# Substitutions in a Minibinder Against a Mycobacterial Protein

The target was a transglutaminase-like domain-containing protein from *Mycobacterium*.

Target sequence: MWRMRVVHTTGYAYQSPVTASYNEARLTPRSNTRQNVILNRVETIPATRSYRYIDYWGTAVTAFDLHAPHTELTVTSSSVVETERPEPPAAKATWADLESPAVIDRFDEVLRPTPHTPASKRVAAVGKRIMKYHEPADAVVAAARWARSEMDYLPGTTGVHSSGLDALDQGKGVCQDFAHLSLIVLRSMGIPGRYVSGYLHPKSDAAIGKTVEGRSHAWIQAWTGGWWNYDPTNETEITEQYISVGVGRDYTDVSPLKGIYSGLGVTDLDVDVEITRLA

Starting binder sequence: MREEYKERIEKILELMQEVQGRSFEDLMEYKDEFAEHLSELLDELGEEKLAEALLEMVREKNIKIDEENVRRILPFIAFLIRNGEDVGVQVEQ

Here is the predicted structure of the unmutated complex.
């Protein structure tokens, strides 16, 4: 078990004063079988009232709006979370199980292509090769490893509307791209897959009390008889170092902060994530 | 409340039931449907009184809707109606 503090700060600067903005922050972890959320606060500058709701995918959302002119917006989420290493799922589905109408109907939305995870004959051919030599759980790992092997990790290469296929064509990507490409392979094999957003402490031997620069991170969940997590970027199942925040079909469902505003444009975006292991 | 307002309020709540739990981005697709029933009520009542009327009907008729979604959706849709096509989108990557 680890206990961690995460402080995630996002700042927008606008070209000219914005008269109103409406924003949603998916920056609040939820407690589950492997993590216990001790506290979370989402604060804004300028200060404003917020509402919390649970979205369609089960992600906690802090919604807030600003009705006075502003040139900057700063959103800070502070969380304290205890984490455990997840248990492997007890049940293991066969390919026949995954092909059953009951499973397909149940997981329809996470078997379908999305704009970030489009269908591809090229990638489906990879999936068919993997299926030939692997049972479903092993196929998830093989798919993720293939996705990781096809691209160099290079920060700053992915745009707002890039897909896993765009990243594959460029041969470069970040955690978002590895997750999206992995999901394209999984879905082509009939394996239900979800995109997960969260945080990763960069050091497995983290010193208690030391604040480090952390990362917003993305990985996948796969259903092969039960849901389990795999990180294609680091080629591992998740550990105590990982905090889950959002889940969905792709990045669009779990963007940490999305806003709609009246005004010209954003001139600057600054993101900072600090993580401290407390225990 | 006028009988015409009651019918519009009922339709607005039906739309809110259909979209509750959806993100603001998803709600943009419903702007025109909401505006059809909402624009005149916003002009006459204002946001605060309209929210009260919506919540009163939810409670009176035991409509199956989370009241927090009424409080979330109404101000956002009002924002879309007031600003028309002059809205930008910003996303943290």
């Amino acid at each position: 078990m680890w206990r961690m503090r995460v402080v995630h700060t996002t700042g927008y600067a606008y070209q000219s004063p914005v008269t109103a903005s409406y924003n949603e922050a998916r920056l609040t972890p939820r407690s589950n079988t492997r993590q216990n959320v001790i506290l979370n606060r989402v604060e804004t500058i300028p200060a404003t009232r917020s509402y919390r709701y649970i979205d369609y995918w089960g992600t906690a959302v802090t919604a807030f709006d600003l009705h006075a002119p502003h040139t900057e917006l700063t959103v800070t989420s502070s969380s304290v979370v205890e984490t455990e290493r997840p248990e492997p799922p007890a049940a293991k589905a066969t390919w026949a199980d995954l092909e059953s109408p009951a499973v397909i109907d149940r997981f329809d939305e996470v078997l379908r292509p999305t704009p970030h995870t489009p269908a591809s004959k090229r990638v489906a051919a990879v999936g068919k090769r993997i299926m030939k030599y692997h049972e479903p759980a092993d196929a998830v790992v093989a798919a993720a490893r293939w996705a990781r092997s096809e691209m160099d990790y290079l920060p700053g290469t992915t745009g707002v509307h890039s897909s896993g296929l765009d990243a594959l064509d460029q041969g470069k990507g970040v955690c978002q791209d590895f997750a999206h490409l992995s999901l394209i392979v999984l879905r082509s094999m009939g394996i239900p897959g979800r995109y997960v957003s969260g945080y990763l402490h960069p050091k497995s031997d983290a010193a208690i009390g030391k604040t480090v620069e952390g990362r917003s991170h993305a990985w996948i969940q796969a259903w092969t008889g039960g849901w389990w997590n795999y990180d294609p970027t680091n080629e591992t199942e998740i550990t105590e170092q990982y905090i889950s925040v959002g889940v969905g079909r792709d990045y669009t469902d779990v963007s940490p902060l999305k806003g709609i505003y009246s005004g010209l444009g954003v001139t600057d975006l600054d993101v900072d994530v600090e993580i401290t292991r407390l225990a | 409340m006028r009988e015409e307002y009651k019918e519009r309020i009922e339709k607005i709540l039906e739309l809110m039931q259909e979209v509750q739990g959806r993100s603001f981005e998803d709600l943009m697709e419903y702007k025109d449907e909401f505006a059809e029933h909402l624009s005149e009520l916003l002009d006459e009542l204002g946001e605060e009184k309209l929210a009260e009327a919506l919540l009163e009907m939810v409670r009176e008729k035991n409509i199956k809707i989370d009241e927090e979604n009424v409080r979330r959706i109404l101000p956002f849709i009002a924002f879309l109606i007031r600003n028309g096509e002059d809205v930008g989108v910003q996303v943290e990557q």

All structures and binding effects described here were predicted by computation, and none was measured.

## Round 1: G21→D/R72→Q

In the starting binder, the first baseline, loop residue G21 formed a backbone hydrogen bond with target Y56. R72, in helix 4, made a salt bridge with target E24 and lay against Y53 and A63, hydrogen-bonding to the tyrosine.

G21→D/R72→Q was expected to weaken binding and was dropped. The variant could not be placed reliably on the target, so its contacts offered no explanation.

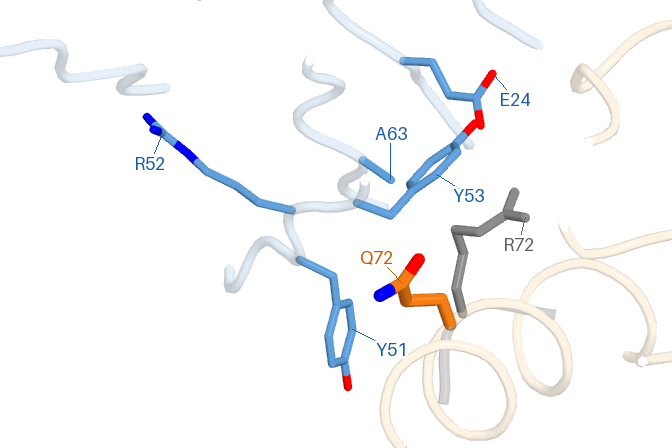
R72→Q, overlaid on the earlier pose, with the old side chain in gray, the new in orange, and target E24, Y51, R52, Y53 and A63 in blue. Here and below, any dashes link polar atoms that lie close in one sampled model; only those that persist from model to model count as bonds in the text.

## Round 2: F76→W/E92→W

Binder F76, in helix 4, rested on target Y22 and I260. E92, in the binder's tail, hydrogen-bonded to target H8 and T10 and, through its backbone, to Y12, Y251 and L257.

The pair was a predicted loss for binding, and the baseline stood. No dependable binding mode emerged. Either tryptophan may have been too bulky, but neither was tested alone.

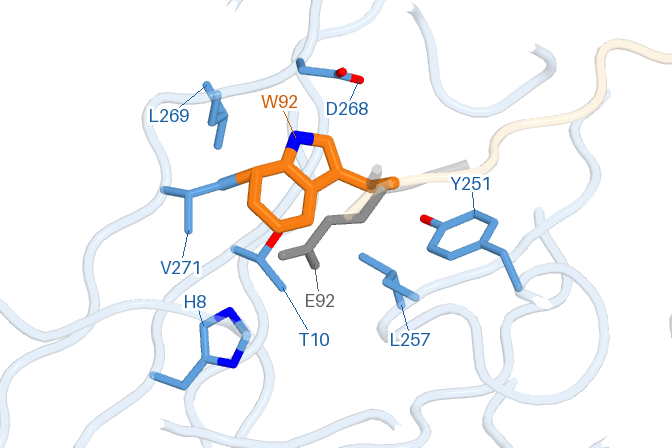
E92→W beside target H8, T10, Y251 and L257.

## Round 3: D86→N/V87→Y

In the loop before the binder's strand, D86 grazed target Y261, S262 and G263, while V87 leaned on target I260.

The computed effect of D86→N/V87→Y, judged against the baseline, was about neutral, and neither substitution was kept. N86 made no lasting contact, and Y87 still met only target I260, suggesting that the larger ring added little.

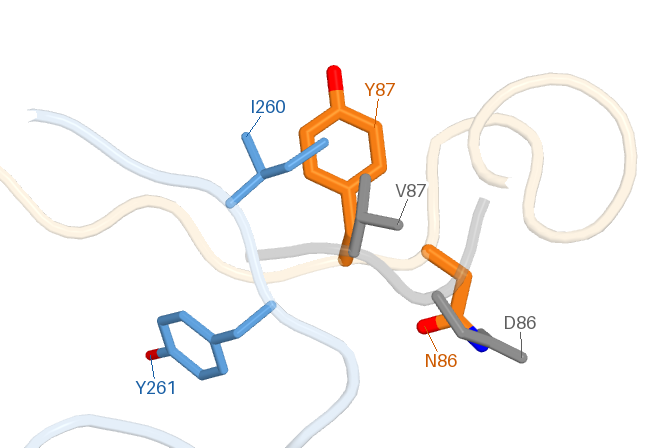
D86→N/V87→Y near target I260 and Y261.

## Round 4: V91→W

V91, in the binder's strand, packed against target K258.

Incorporating V91→W was predicted to reduce affinity, so valine stayed. The tryptophan retained target K258, reached V160, H161, Y251, T252 and S255, and made a backbone hydrogen bond to Y12. These added contacts did not explain the loss, although accommodating the large ring may have strained the strand.

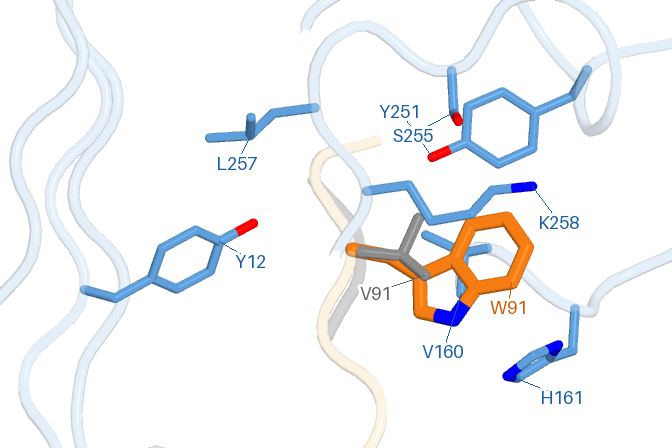
V91→W among target Y12, V160, H161, Y251, S255 and K258.

## Round 5: G88→R/V89→H/E92→D

In the binder's strand, G88 paired with the backbone of target Y261, and V89 brushed target G259, I260 and Y261. Binder E92 held its hydrogen bonds around target T10 and L257.

With these substitutions, the modelled binder appeared to bind about as tightly, and the baseline was unchanged. R88 kept the pairing and added hydrogen bonds to the backbone of target G263 and L264. H89 remained marginal, the shorter D92 lost the glutamate's hydrogen bonds, and binder V91 left target K258. Gains and losses may have cancelled.

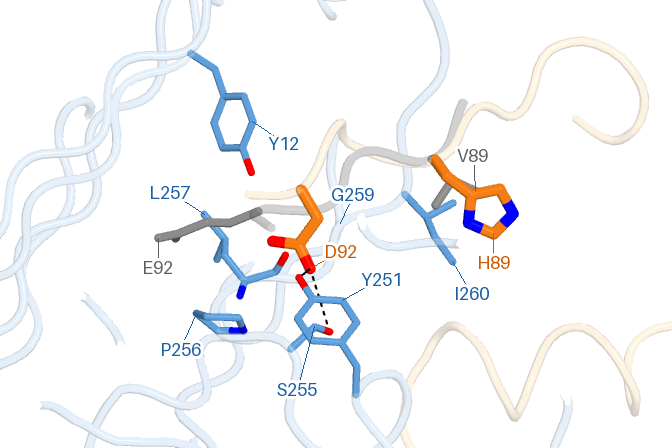
V89→H/E92→D with target Y12, Y251, L257, G259 and I260.

## Round 6: E68→P/R72→S

Binder E68, in helix 4, only skimmed target Y51, whereas R72 engaged target E24, Y53 and A63.

E68→P/R72→S was expected to leave binding much as it was and was not adopted. P68 lightly touched target Y53 and I54. S72 still packed against target Y53 but lost the salt bridge and hydrogen bond. Elsewhere, binder G21 traded target Y56 for R249, and binder Q20 and F79 gained packing, which perhaps compensated.

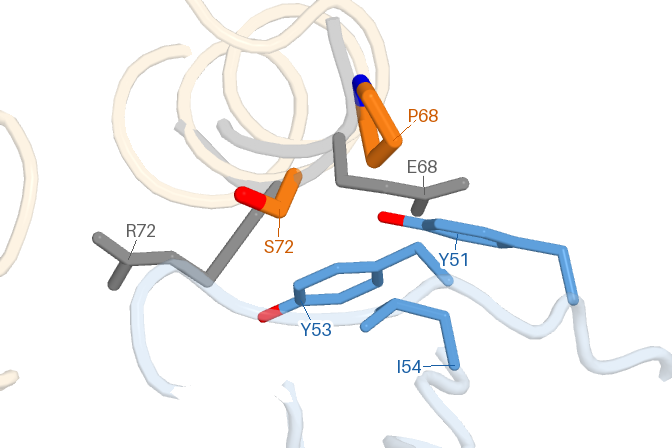
E68→P/R72→S near target Y51, Y53 and I54, with the old binder overlaid on the new pose.

## Round 7: R22→G/F76→S/D86→K

Binder loop residues R22 and D86 made glancing contacts near target Y53 and S262, respectively. F76 lay against target Y22 and I260.

The combination was a computed loss for binding and was discarded. Its position on the target was uncertain. Replacing an aromatic ring with a small polar group plausibly cost hydrophobic packing, though the loop substitutions could also have contributed.

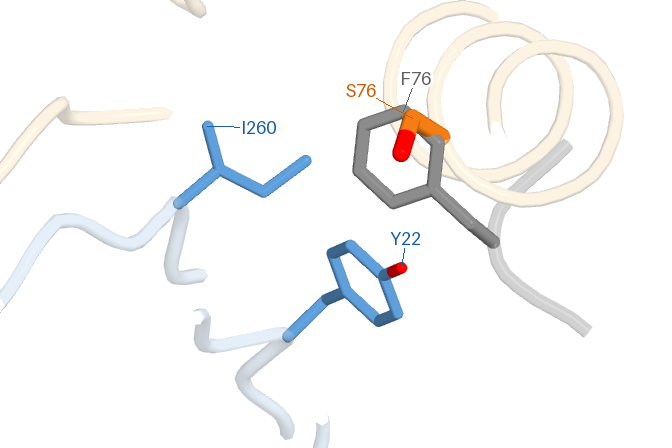
F76→S opposite target Y22 and I260.

## Round 8: E68→P

Binder E68, with its faint contact to target Y51, was now replaced alone.

The predicted effect of E68→P, judged against the baseline, was an improvement, and the variant became the new baseline. P68 packed against target Y53. Proline rings sit well on aromatic side chains, which may explain the gain. Comparison with round 6 suggested that R72→S had offset this benefit.

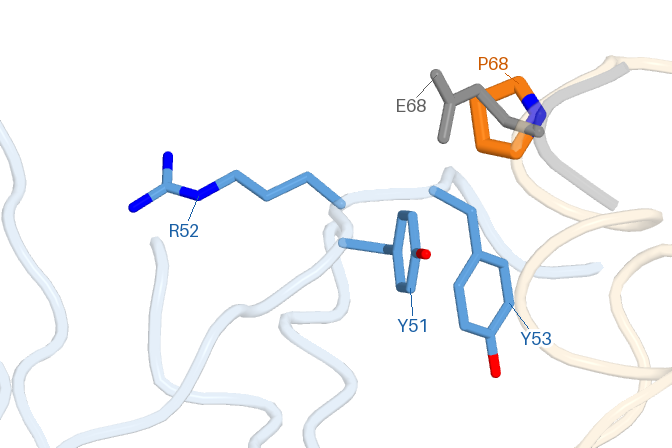
E68→P beside target Y51, R52 and Y53.

## Round 9: S23→D/Q90→L

Binder loop residue S23 scarcely reached target E24, R26 and Y53. Q90, in the binder's strand, packed among target Y12, Y14 and Y261, hydrogen-bonded to Y14 and N23, and paired with the G259 backbone.

Incorporating S23→D/Q90→L was predicted to reduce affinity, and the baseline stood. D23 formed a salt bridge with target K258. L90 kept the backbone pairing and met target Y12, Y261 and V266. Leucine cannot make side-chain hydrogen bonds, and their loss may have outweighed the new salt bridge.

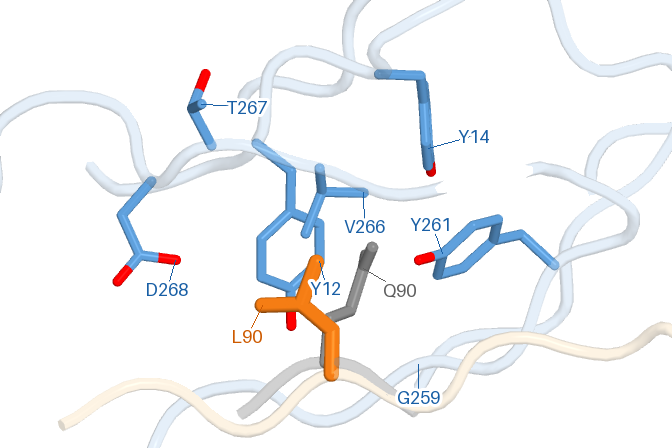
Q90→L among target Y12, Y14, G259, Y261 and V266.

## Round 10: N69→Q

Binder N69, in helix 4, made only slight contact with target Y53.

With N69→Q, the binder appeared in the prediction to bind about as tightly, and asparagine was retained. Q69 found no stable partner. Binder F24 and L80 gained contact with target I260, while binder R72 approached the similarly charged target R26, changes that may have balanced.

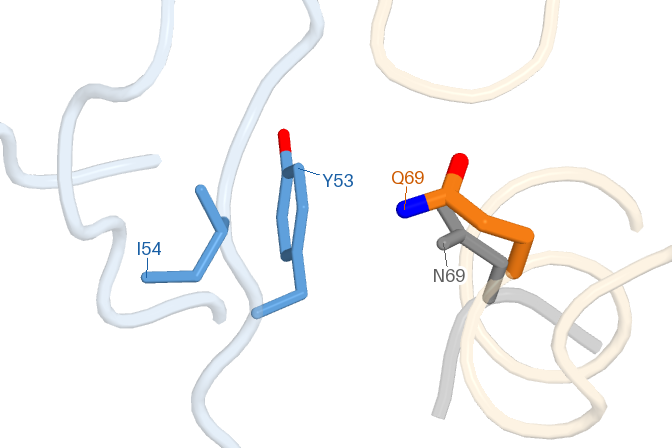
N69→Q near target Y53 and I54.

## Round 11: R22→K/M28→L/P75→I

Binder R22 grazed target Y53, and M28, in helix 2, rested on target I260. P75, in helix 4, hardly touched target Y22.

R22→K/M28→L/P75→I was expected to improve binding, and all three entered the baseline. K22 remained peripheral and L28 made no persistent contact, but I75 packed against target Y22, Y51, F64 and D65. Binder F24 and N69 settled onto target I260 and Y53, respectively, and binder E48 formed a salt bridge with target R49. Isoleucine filling an aromatic patch was a plausible cause, although no variant isolated it.

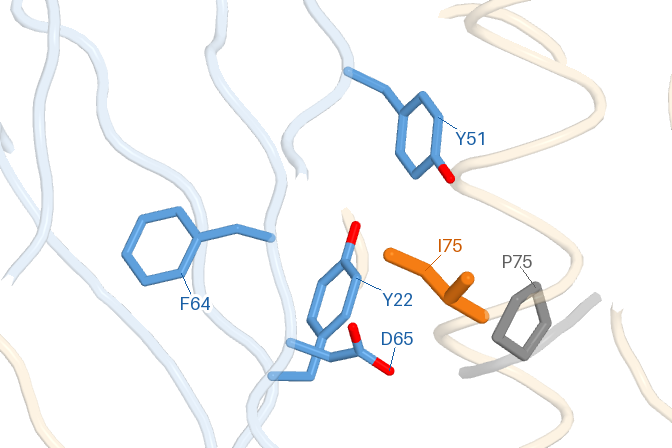
P75→I with target Y22, Y51, F64 and D65.

## Round 12: Q20→L/E92→Q

Binder loop residue Q20 had no consistent partner. E92 still hydrogen-bonded to target H8, T10, Y12, Y251 and L257.

Q20→L/E92→Q was a predicted gain for binding and was carried forward. L20 also lacked a partner, while Q92 kept the bonds to target T10, Y251 and L257. Binder V87 gained packing on target I260, and binder Q90 lost its bond to target Y14 but gained a backbone bond to Y12. Binder R72 lost its salt bridge. This mixed exchange did not clearly explain the gain, though a neutral amide may have been cheaper to bury than a carboxylate.

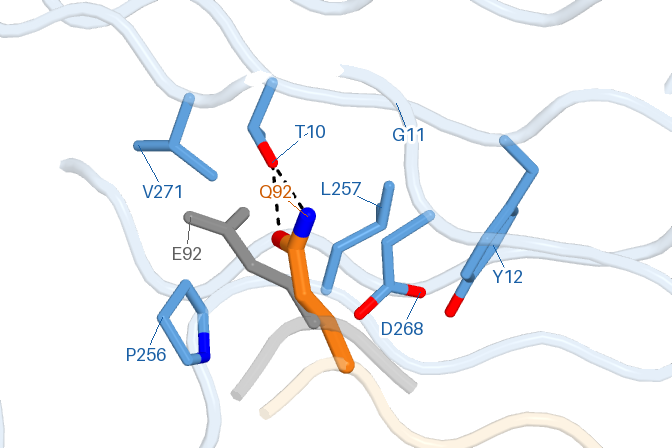
E92→Q beside target T10, G11, Y12, L257 and D268.

## Round 13: G88→I/Q90→L

Binder G88 and Q90 paired with the backbones of target Y261 and G259. Q90 also packed against target Y12 and V266 and hydrogen-bonded to Y12 and D268.

The computed effect of G88→I/Q90→L on binding was a reduction, and the baseline was kept. Both pairings survived. I88 met target Y261 and L264, and L90 met target Y12, Y261 and V266 but lost the other hydrogen bonds. Binder F24 and E25 also lost packing against target K258, so crowding along the strand may have shifted helix 2.

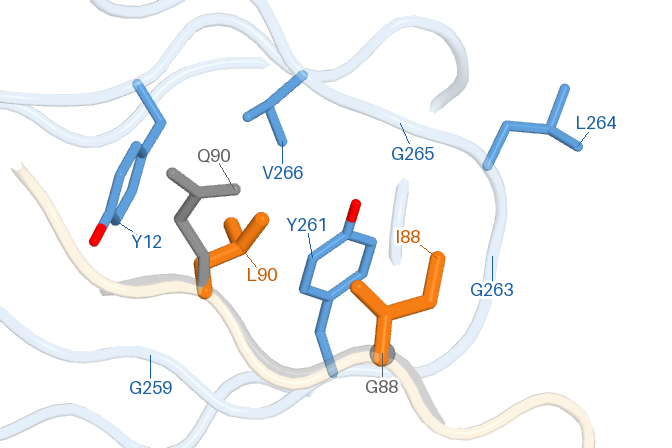
G88→I/Q90→L along target Y12, G259, Y261, L264 and V266.

## Round 14: F24→V/F79→L

Binder F24, in helix 2, spanned target Y22, E24, K258, G259 and I260. F79, in helix 4, covered target A20, S21, Y22, I260 and Y261.

Incorporating F24→V/F79→L was predicted to reduce affinity sharply, and both phenylalanines stayed. V24 reached only target K258, whereas L79 kept all its partners except Y261. This pattern pointed toward position 24, but the substitutions were not tested separately.

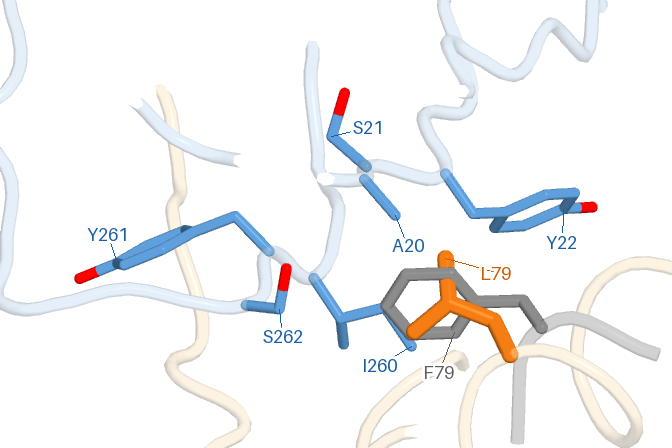
F79→L against target A20, S21, Y22, I260 and Y261.

## Round 15: S23→D/Q90→L

The substitutions of round 9 were applied to the current baseline. Here binder S23 brushed target E24, R26, Y53 and K258, and the side chain of binder Q90 bonded to target D268 instead of Y14 and N23.

With S23→D/Q90→L, the modelled binder appeared to bind more tightly, and both were kept. D23 formed salt bridges with target R26 and K258, despite the nearby negative charge of target E24. L90 made the same contacts as in round 9. The reversal may have reflected the added bridge to R26 and a glutamine with less to lose.

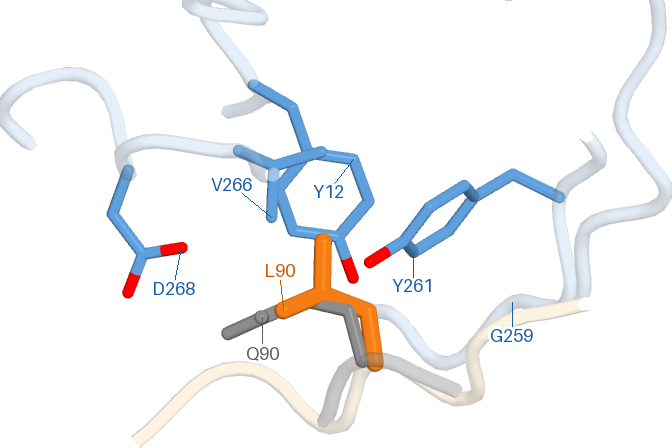
Q90→L among target Y12, G259, Y261, V266 and D268.

## The resulting design

The best design carried Q20→L/R22→K/S23→D/M28→L/E68→P/P75→I/Q90→L/E92→Q. It was predicted to bind far better than the starting binder, with a confidently modelled interface.

Final binder sequence: MREEYKERIEKILELMQEVLGKDFEDLLEYKDEFAEHLSELLDELGEEKLAEALLEMVREKNIKIDEPNVRRILIFIAFLIRNGEDVGVLVQQ

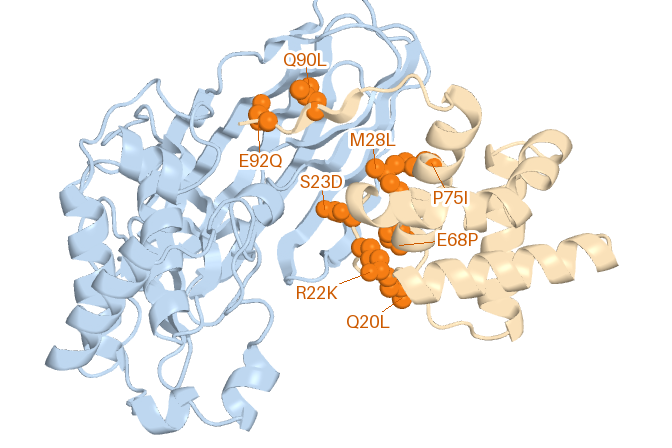
The final complex, with the target in pale blue, the binder in pale orange, and side chains that differ from the start as orange spheres.

## What the target favored

The predictions favored a hydrophobic core over target Y22 and I260, built from phenylalanines at binder positions 24, 76 and 79 and extended toward target Y51 and F64 by isoleucine at 75. At its edge, they favored proline at 68, arginine retained at 72, and an aspartate at 23 able to reach both target R26 and K258.

Binder positions 88, 90 and 92 paired with the backbone of target Y261, G259 and L257. The favored side chains along this stretch were a compact valine at 91, a neutral glutamine at 92 and, in only one of the combinations tried, leucine at 90.

The predictions disfavored tryptophan at binder position 91, as well as combinations that replaced core phenylalanines or changed G21 and R72 together. Additional contacts did not guarantee better predicted binding, and the same substitutions could fare differently as the baseline changed.